The antibody Fv covered a patch of loops, strands and helices on large ribosomal subunit protein eL18 from Methanopyrus kandleri, a surface where glutamates lay among arginines and a few nonpolar side chains. All structures and binding effects described here were computed, and none was measured.

Target sequence: MTWAPTGPTNVELRKLIRDLKKAACEYNAPVWRDVAERLSRPRRQRAEVNVGKLDGLARRGVIQEEETVLVPGKVLGDGVITQPLRVAAWRFSRTARMKIEAAGGECLTIRELLEENPEGSYIRIIE

Starting Fv: VH: QVQLQESGPGLVKPSQTLSLTCSFSGFPFGITGQRIGWIRQPSGKGLEWLAYIRSRDKKKYNPSLKSRLTISKDTSKNQVSLKITSVTAADTAVYFCARIGRVKIGYWGQGTLVTVSS VL: DIQMTQSTSSLSASVGDRVTITCRASQRIDDGLAWYQQKPGKAVKLLIYYASRLYSGVPSRFSGSGSGTDYTLTISSLQQEDFATYFCQQYDGATWTFGQGTKLEIK

Predicted starting complex, target first:
């Protein structure tokens, strides 16, 4: 058995998960509990989403105009993005950040999103 | 309901700075990353996009006018402002404030006429 | 920048007519095109986005079509209230640009 003890070993990720659970209770915002649960998974099971998928979802109307995309994991740079999306994630590859910003979009950390929108409205979780 | 209303000086002398303010309501600008921006229309001519701003101060300007434009916001007052420096008669237009979406501009103000004249 | 051209600046038609307004992009756009209606003294109204999607509250007599560089707005049976100027606008490029407008005049 080579599993670590329960939960992530990254200190900053553990702090984020704790703060998300507190916010879910404090602001009656179940989205933060959902995000905390998804981030608590082993790294191999966390979301990895390419910008091309995000663009396709936006073009098809799955991501509403008002919504911030939240990826509970890492956003990767494969594909084309031309939609100016607001995207929050645990991590962005350098290529993903560059492509999102070049399209007129915005990259946030999940902590930044929590601080700006603690009530958790208008968030679309994508994995 | 989404509402946007422009206010401006009406008349501005050449070489001065034109200042416009958009007051908006009915949507959560600070938490959704919505874009508020400016579009103008000279008399008898087409529409020209000028600039937009998001709640995190990310700005975008029309490149042909960028050196003369400044967009700013006051989130506590639900206001977005545009300044155009060194105005000439070519800047005479109706100026519209709008909520600028990814794929559509669904909400426009009524427009405010600004005339540049001595 | 992607330039939008509306080859017809003014068009006359009668109530009940089928009217087609065209718009051409200087390079291919992936249906990143909208149509607007403008009446004097009134707010600009969105009619169509994504080239063919009808905006909420817009009468079904309005429709959009086209692909690539050539796009059209169609009014299937012109009504009195449809007297206005119509603009196309692209949002596929880095800078959003508008056509110069087509003024629809009722005979």
């Amino acid at each position: 058995m080579t599993w670590a003890p329960t939960g992530p070993t990254n200190v900053e990720l553990r702090k984020l998960i704790r703060d998300l659970k507190k916010a879910a209770c404090e602001y009656n915002a179940p989205v933060w509990r959902d995000v905390a649960e998804r981030l608590s998974r082993p790294r191999r099971q966390r979301a990895e989403v390419n910008v091309g998928k995000l663009d396709g979802l936006a073009r098809r109307g799955v991501i509403q105009e008002e919504e911030t995309v939240l990826v509970p994991g890492k956003v990767l740079g494969d594909g084309v993005i031309t939609q100016p999306l607001r995207v929050a994630a645990w991590r962005f590859s350098r290529t993903a950040r560059m492509k999102i910003e070049a399209a007129g979009g915005e990259c946030l950390t999940i902590r930044e999103l929590l601080e700006e929108n603690p009530e958790g409205s208008y968030i679309r979780i994508i994995e | 309901q989404v509402q946007l209303q422009e206010s401006g000086p009406g008349l501005v002398k050449p070489s001065q700075t034109l200042s416009l303010t958009c007051s908006f309501s009915g949507f959560p600008f600070g938490i959704t990353g919505q874009r508020i921006g400016w579009i103008r229309q000279p008399s008898g001519k087409g529409l020209e996009w000028l600039a937009y701003i998001r709640s995190r101060d990310k700005k975008k300007y029309n490149p042909s006018l960028k050196s003369r434009l400044t967009i700013s916001k006051d989130t506590s007052k639900n206001q977005v402002s545009l300044k155009i420096t060194s105005v000439t008669a070519a800047d005479t237009a109706v100026y519209f404030c709008a909520r600028i979406g990814r794929v559509k501009i669904g909400y426009w103000g009524q427009g405010t006429l600004v005339t540049v004249s001595s | 920048d992607i330039q939008m051209t509306q080859s017809t600046s003014s068009l006359s038609a009668s109530v009940g007519d089928r009217v087609t307004i065209t718009c051409r992009a200087s390079q291919r756009i992936d249906d990143g095109l909208a149509w607007y209606q403008q009446k004097p003294g009134k707010a600009v109204k969105l009619l169509i986005y994504y080239a063919s999607r009808l905006y909420s509250g817009v009468p079904s007599r309005f429709s959009g079509s086209g692909s690539g560089t050539d796009y059209t707005l169609t009014i299937s049976s012109l009504q009195q209230e449809d007297f206005a100027t119509y603009f196309c606008q692209q949002y596929d490029g880095a800078t959003w640009t508008f056509g110069q407008g087509t003024k629809l005049e009722i005979k």

Numbering ran sequentially along each chain, with binder residues marked heavy or light. At the start, CDR-H1 lay against target E66, P84 and Y122, CDR-H2 faced target E106, E112 and E116, CDR-H3 met target E65, and the light chain reached target R59. Each variant was made from the parent sequence, meaning the best design up to that point.

Relative to the parent sequence, heavy I31T with heavy R54Y was predicted to disfavor complex formation. Heavy I31 had rested against target N117, while heavy R54 had formed a salt bridge with target E106 and a hydrogen bond to the target G104 backbone. The variant could not be placed reliably, and neither replacement could be blamed alone.

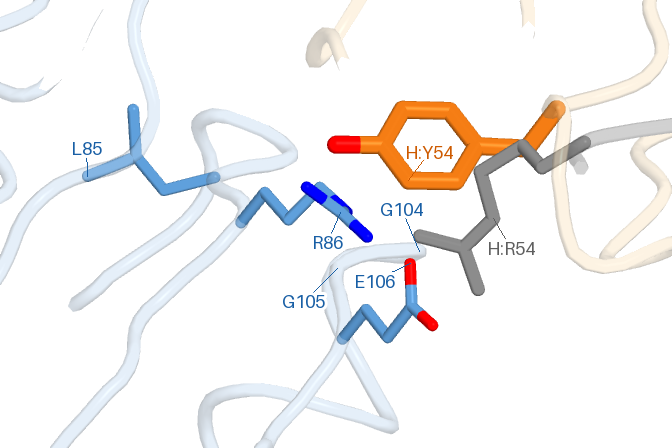
Heavy R54Y is shown near target R86, G104 and E106, with the old side chain gray, the new one orange and target residues blue. These views use one predicted model apiece and draw its polar contacts as dashes; the discussion ignores those that don't recur across predictions.

The predicted effect of heavy T32K was to reduce binding. This CDR-H1 threonine had touched target E66 and Y122. No dependable pose emerged with lysine, whose length may have outweighed any attraction to the glutamate.

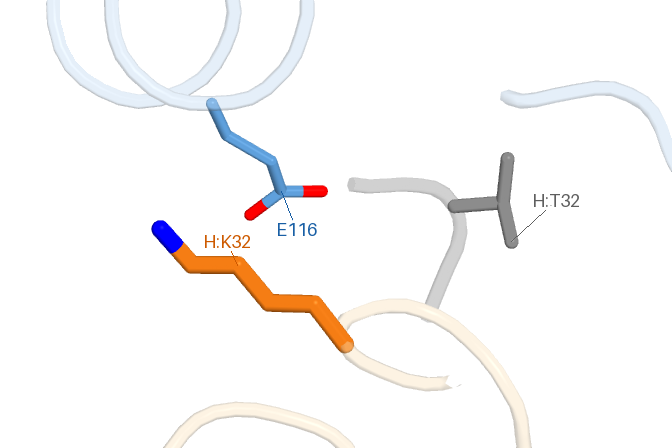
Heavy T32K is shown with target E116, the old binder overlaid on the new pose.

Introduced into the parent sequence, heavy R35L produced a large loss in predicted binding. The CDR-H1 arginine had lain against target P84 and hydrogen-bonded to its backbone. Leucine probably lacked the reach or polarity for this site, although its placement was uncertain.

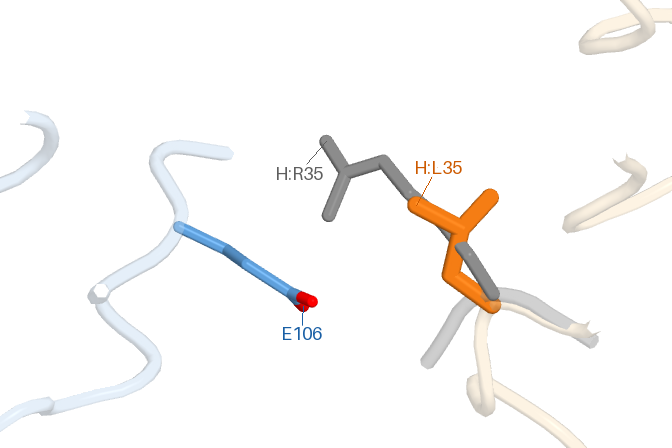
Heavy R35L is shown with target E106, the old binder overlaid on the new pose.

Heavy R102N, in CDR-H3, seemed in the model to disfavor complex formation. Arginine had hydrogen-bonded to the backbone of target I63 and Q64 and contacted target E65, P84 and L85. The shorter asparagine may have brought a polar group that could not reach those partners, but no reliable pose confirmed this.

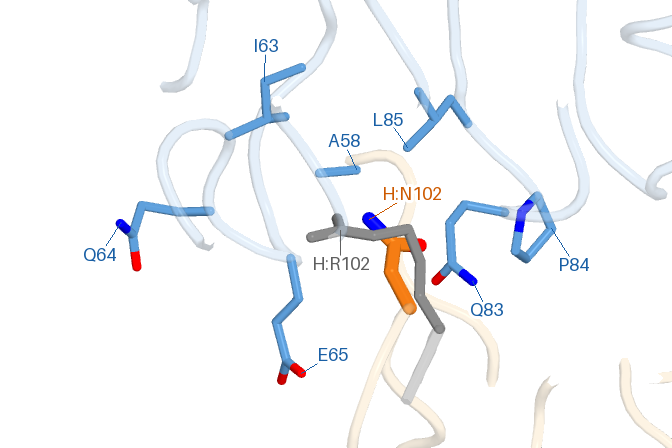
Heavy R102N is shown near target I63, Q64, E65 and P84.

What heavy G101T did to computed binding was reduce it. This CDR-H3 glycine had only grazed target E65, and the variant's pose was unresolved. A side chain here may have crowded the loop or restricted its backbone.

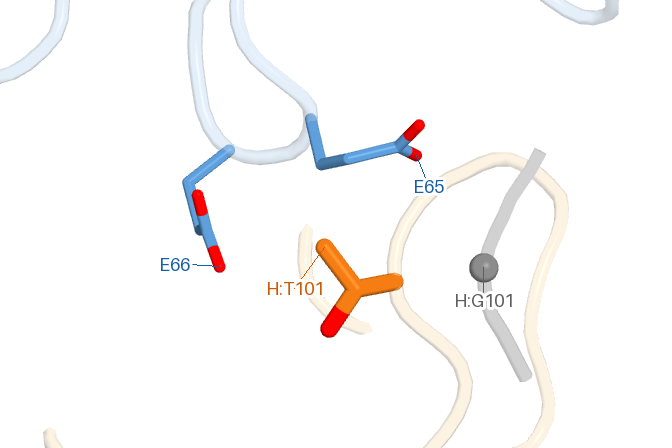
Heavy G101T is shown beside target E65 and E66.

Together, heavy Q34I and light G32N produced a large gain in predicted binding. Heavy I34 kept glutamine's contact with target E66, now through a branched, nonpolar side chain. Light N32 in CDR-L1 hydrogen-bonded to target R59, where glycine had made no lasting contact, and light Y50 gained a hydrogen bond to target Q83. Either replacement could have been responsible, and both entered the parent sequence.

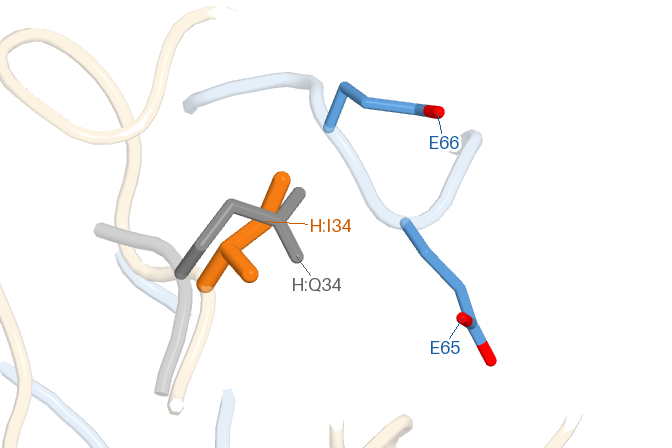
Heavy Q34I is shown beside target E65 and E66.

Relative to this new parent, heavy T32F was predicted to strongly disfavor complex formation. Threonine had contacted target E66, with its backbone hydrogen-bonded to target R86. Like lysine, phenylalanine gave no trustworthy pose, suggesting limited room.

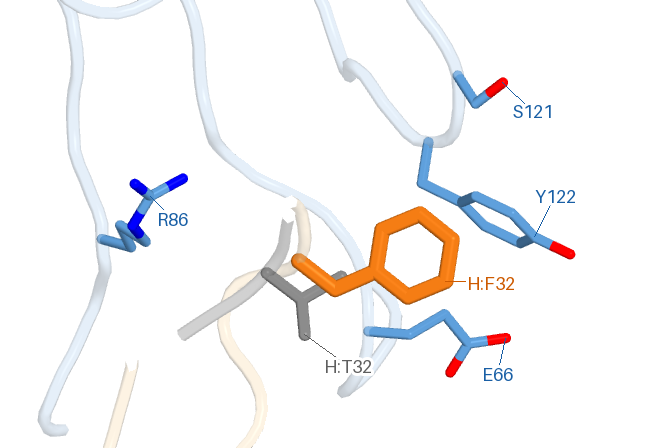
Heavy T32F is shown among target E66, R86, S121 and Y122.

The computed effect of heavy G101L was to reduce binding sharply. Leucine pressed against target E65 and E66, but heavy T32 lost target E66 and R86, and heavy P28 lost target Y122. Bulk at this CDR-H3 position apparently disturbed the seating of CDR-H1.

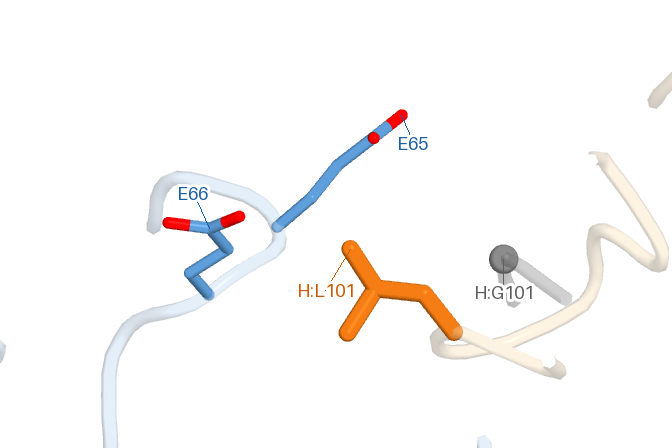
Heavy G101L is shown beside target E65 and E66.

Introduced together, heavy R35V and light G93S produced a large loss in modelled binding. Heavy R35 had leaned on target P84, whereas light G93 had only skimmed target A103 and G104. The new pose was uncertain. The result echoed heavy R35L, though the serine may have contributed.

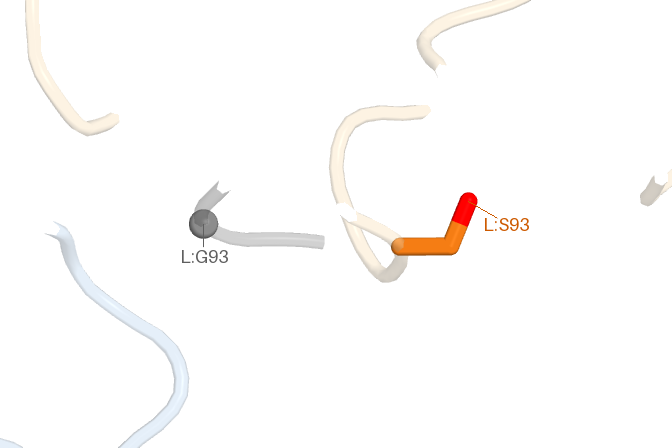
Light G93S is shown with the old binder overlaid on the new pose and no target residue close enough to draw.

Light N32D seemed, by prediction, to disfavor complex formation. Aspartate exchanged the hydrogen bond to target R59 for a salt bridge and hydrogen-bonded to target T82, but light Y50 lost its packing against target R59. That loss, or the cost of stripping water from a charge, may have outweighed the new pairing.

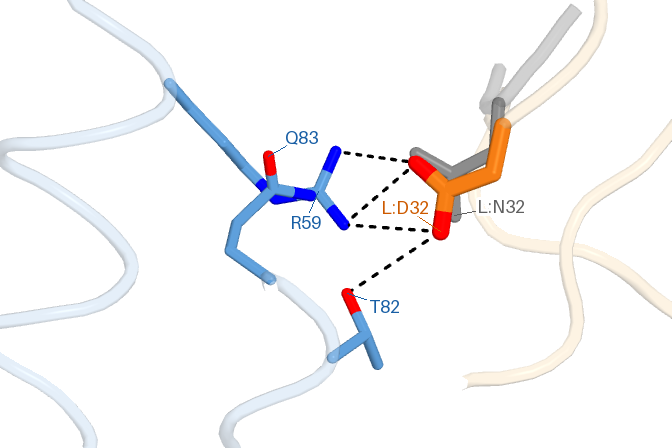
Light N32D is shown near target R59, T82 and Q83.

What heavy G33A did to predicted binding was improve it. Glycine had scarcely reached target R86 and E106. Alanine sat against target R86 and formed a backbone-to-backbone hydrogen bond with target E66, although heavy T32 lost its bond to target R86. The methyl group plausibly filled a small gap and steadied CDR-H1, and the replacement was carried forward.

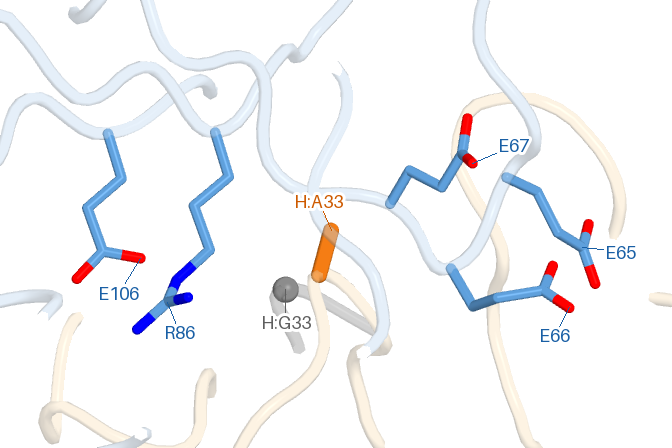
Heavy G33A is shown near target E66, R86 and E106.

In the updated parent sequence, heavy I34A with light W96M produced a large loss in computed binding. Heavy I34 had covered target E65 and E66, while light W96 had no persistent target contact. Alanine may have removed useful packing, or methionine may have weakened support within the Fv; the unreliable pose could not distinguish these.

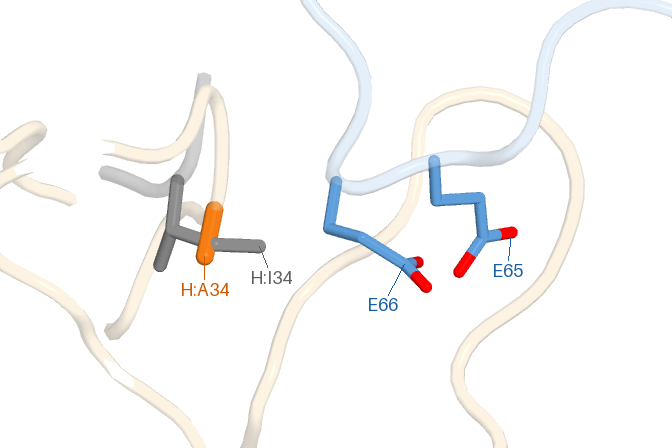
Heavy I34A is shown beside target E65 and E66.

Heavy R54T was predicted to leave complex formation essentially unaffected. Threonine gave up arginine's hydrogen bonds to the backbone of target P84 and G104, but stayed against target E106 and hydrogen-bonded to it. New contacts from heavy T32, S55 and R56 to target R86 may have compensated. The parent sequence was kept.

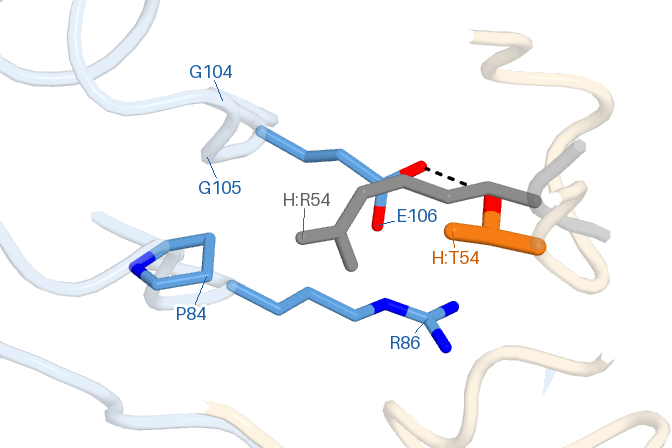
Heavy R54T is shown near target P84, R86, G104 and E106.

The modelled effect of light Y50K was to reduce binding greatly. This CDR-L2 tyrosine had lain against target R59 and Q83 and hydrogen-bonded to the latter. Lysine lost those contacts and put a positive charge near target R59, probably adding repulsion.

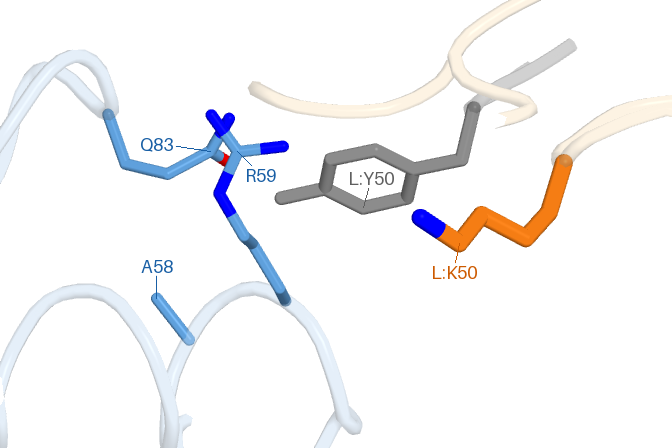
Light Y50K is shown near target A58, R59 and Q83.

Introduced into the parent sequence, heavy R102G produced a gain in predicted binding. Arginine had made extensive contacts, including hydrogen bonds to the backbone of target A58, I63 and Q64, whereas glycine merely brushed target E65 and P84. Local contacts therefore did not explain the gain. Elsewhere, heavy Y52 gained a hydrogen bond to the target G104 backbone and heavy A33 settled against target E66. Glycine may have allowed a reseating that asparagine, in an earlier parent, had not. This variant became the parent sequence.

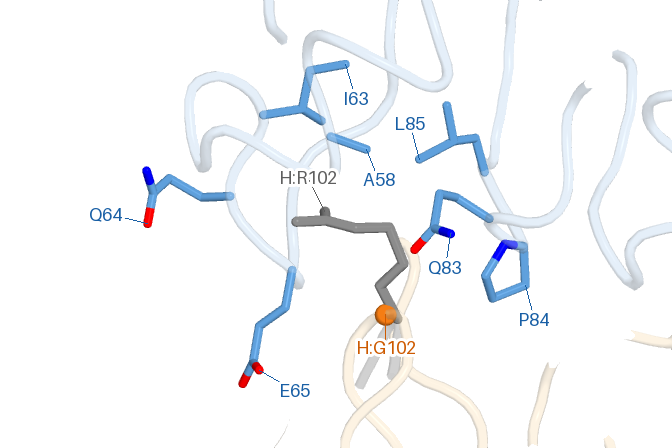
Heavy R102G is shown near target A58, I63, Q64, E65 and P84.

Relative to that parent, heavy P28F with light Y50E was predicted to strongly disfavor complex formation. Heavy F28 retained proline's contact with target Y122. Light E50 formed a salt bridge with target R59 but lost tyrosine's packing and its hydrogen bond to target Q83. A need for the ring would fit both replacements of light Y50, though heavy P28F could have shared the blame.

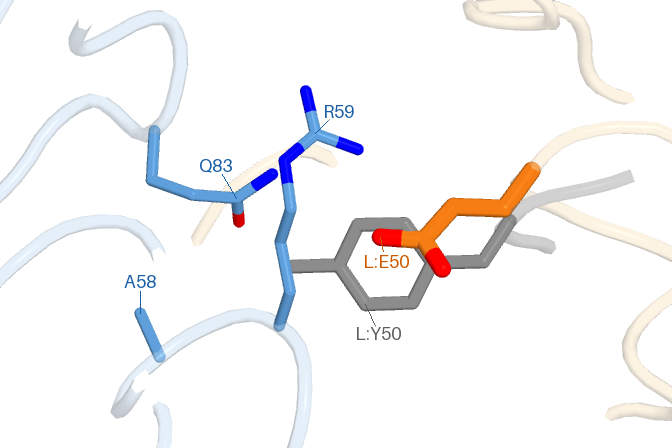
Light Y50E is shown near target A58, R59 and Q83.

What light D92V did to computed binding was essentially nothing. This CDR-L3 aspartate had paired with target R59 at the start, but by now only grazed target T82, as did valine. The position appeared peripheral, and the replacement was not retained.

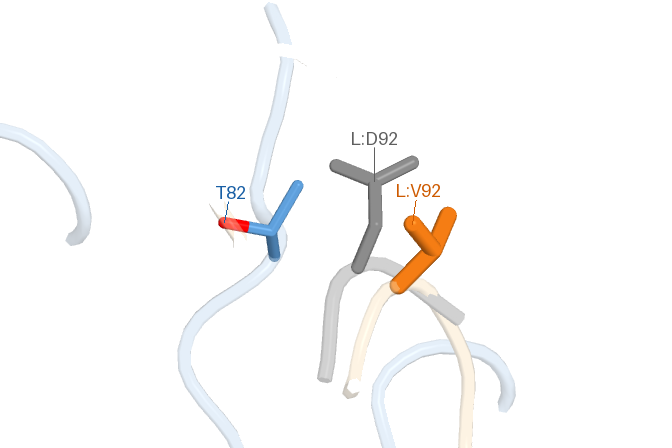
Light D92V is shown beside target T82.

Heavy R54V produced no net change in predicted binding. Valine stayed against target E106 without arginine's hydrogen bonds, while heavy R35 took up the target G104 backbone and heavy T32 and S55 bonded to target R86. As with threonine, neighbors seemed to compensate, and the parent sequence stood.

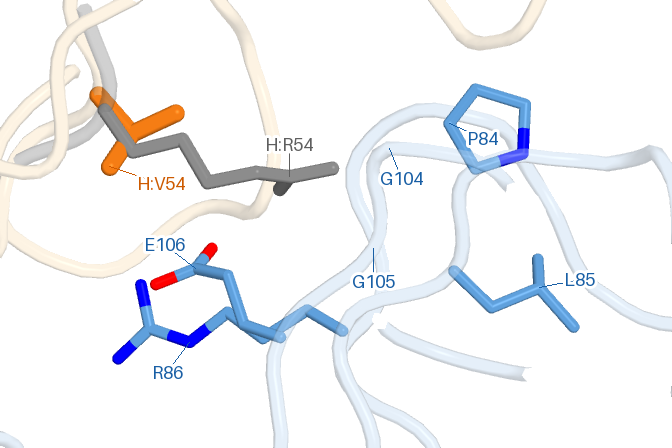
Heavy R54V is shown near target P84, R86, G104 and E106.

Heavy T32I with light Y91S seemed in the model to disfavor complex formation. Heavy I32 still contacted target E66 and Y122, and light S91, like tyrosine, hardly met target T82. However, heavy P28 and I31 lost target Y122, and heavy A33 lost its packing against target E66. A shift of CDR-H1 may have outweighed contacts gained elsewhere, but neither replacement was tested alone.

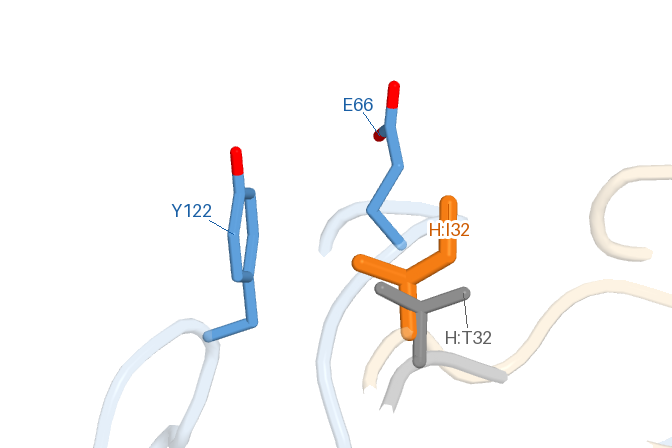
Heavy T32I is shown beside target E66 and Y122.

The best design carried heavy G33A, Q34I and R102G with light G32N. It had a confidently modelled interface and was predicted to bind far better than the starting Fv.

Final Fv: VH: QVQLQESGPGLVKPSQTLSLTCSFSGFPFGITAIRIGWIRQPSGKGLEWLAYIRSRDKKKYNPSLKSRLTISKDTSKNQVSLKITSVTAADTAVYFCARIGGVKIGYWGQGTLVTVSS VL: DIQMTQSTSSLSASVGDRVTITCRASQRIDDNLAWYQQKPGKAVKLLIYYASRLYSGVPSRFSGSGSGTDYTLTISSLQQEDFATYFCQQYDGATWTFGQGTKLEIK

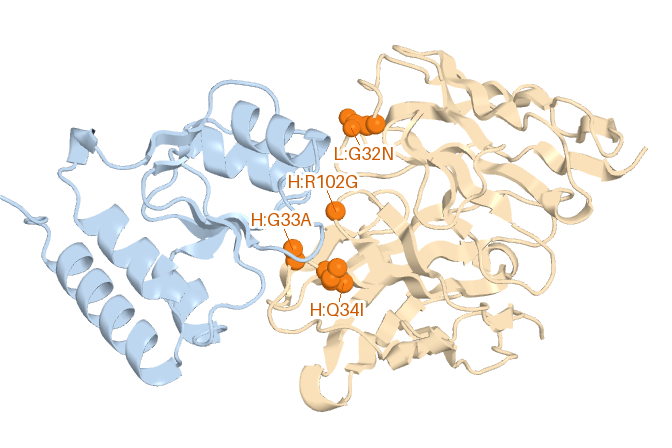
The whole final complex is shown with the target pale blue, the binder pale orange and side chains differing from the start as orange spheres.

Overall, the predictions favored a closely fitted CDR-H1 over target E65, E66, P84, R86 and Y122. That meant a compact threonine at heavy 32, alanine at heavy 33, a long arginine at heavy 35, and a branched nonpolar isoleucine at heavy 34, the last supported only by paired replacements. In CDR-H3, glycine was preferred at heavy 101 and 102. Around target R59 and Q83, the models favored neutral hydrogen-bonding side chains, asparagine at light 32 and aromatic tyrosine at light 50. Basic residues met the target's glutamates, heavy R56 at E106, E112 and E116, heavy K58 at E101, and heavy R99 and K104 at E65, although none of these was varied. Heavy 54 tolerated threonine or valine, and light 92 tolerated valine. The predictions argued against bulk at heavy 32 or 101, shorter nonpolar residues at heavy 35, and the charged replacements tried at light 32 and 50, even those offering a salt bridge.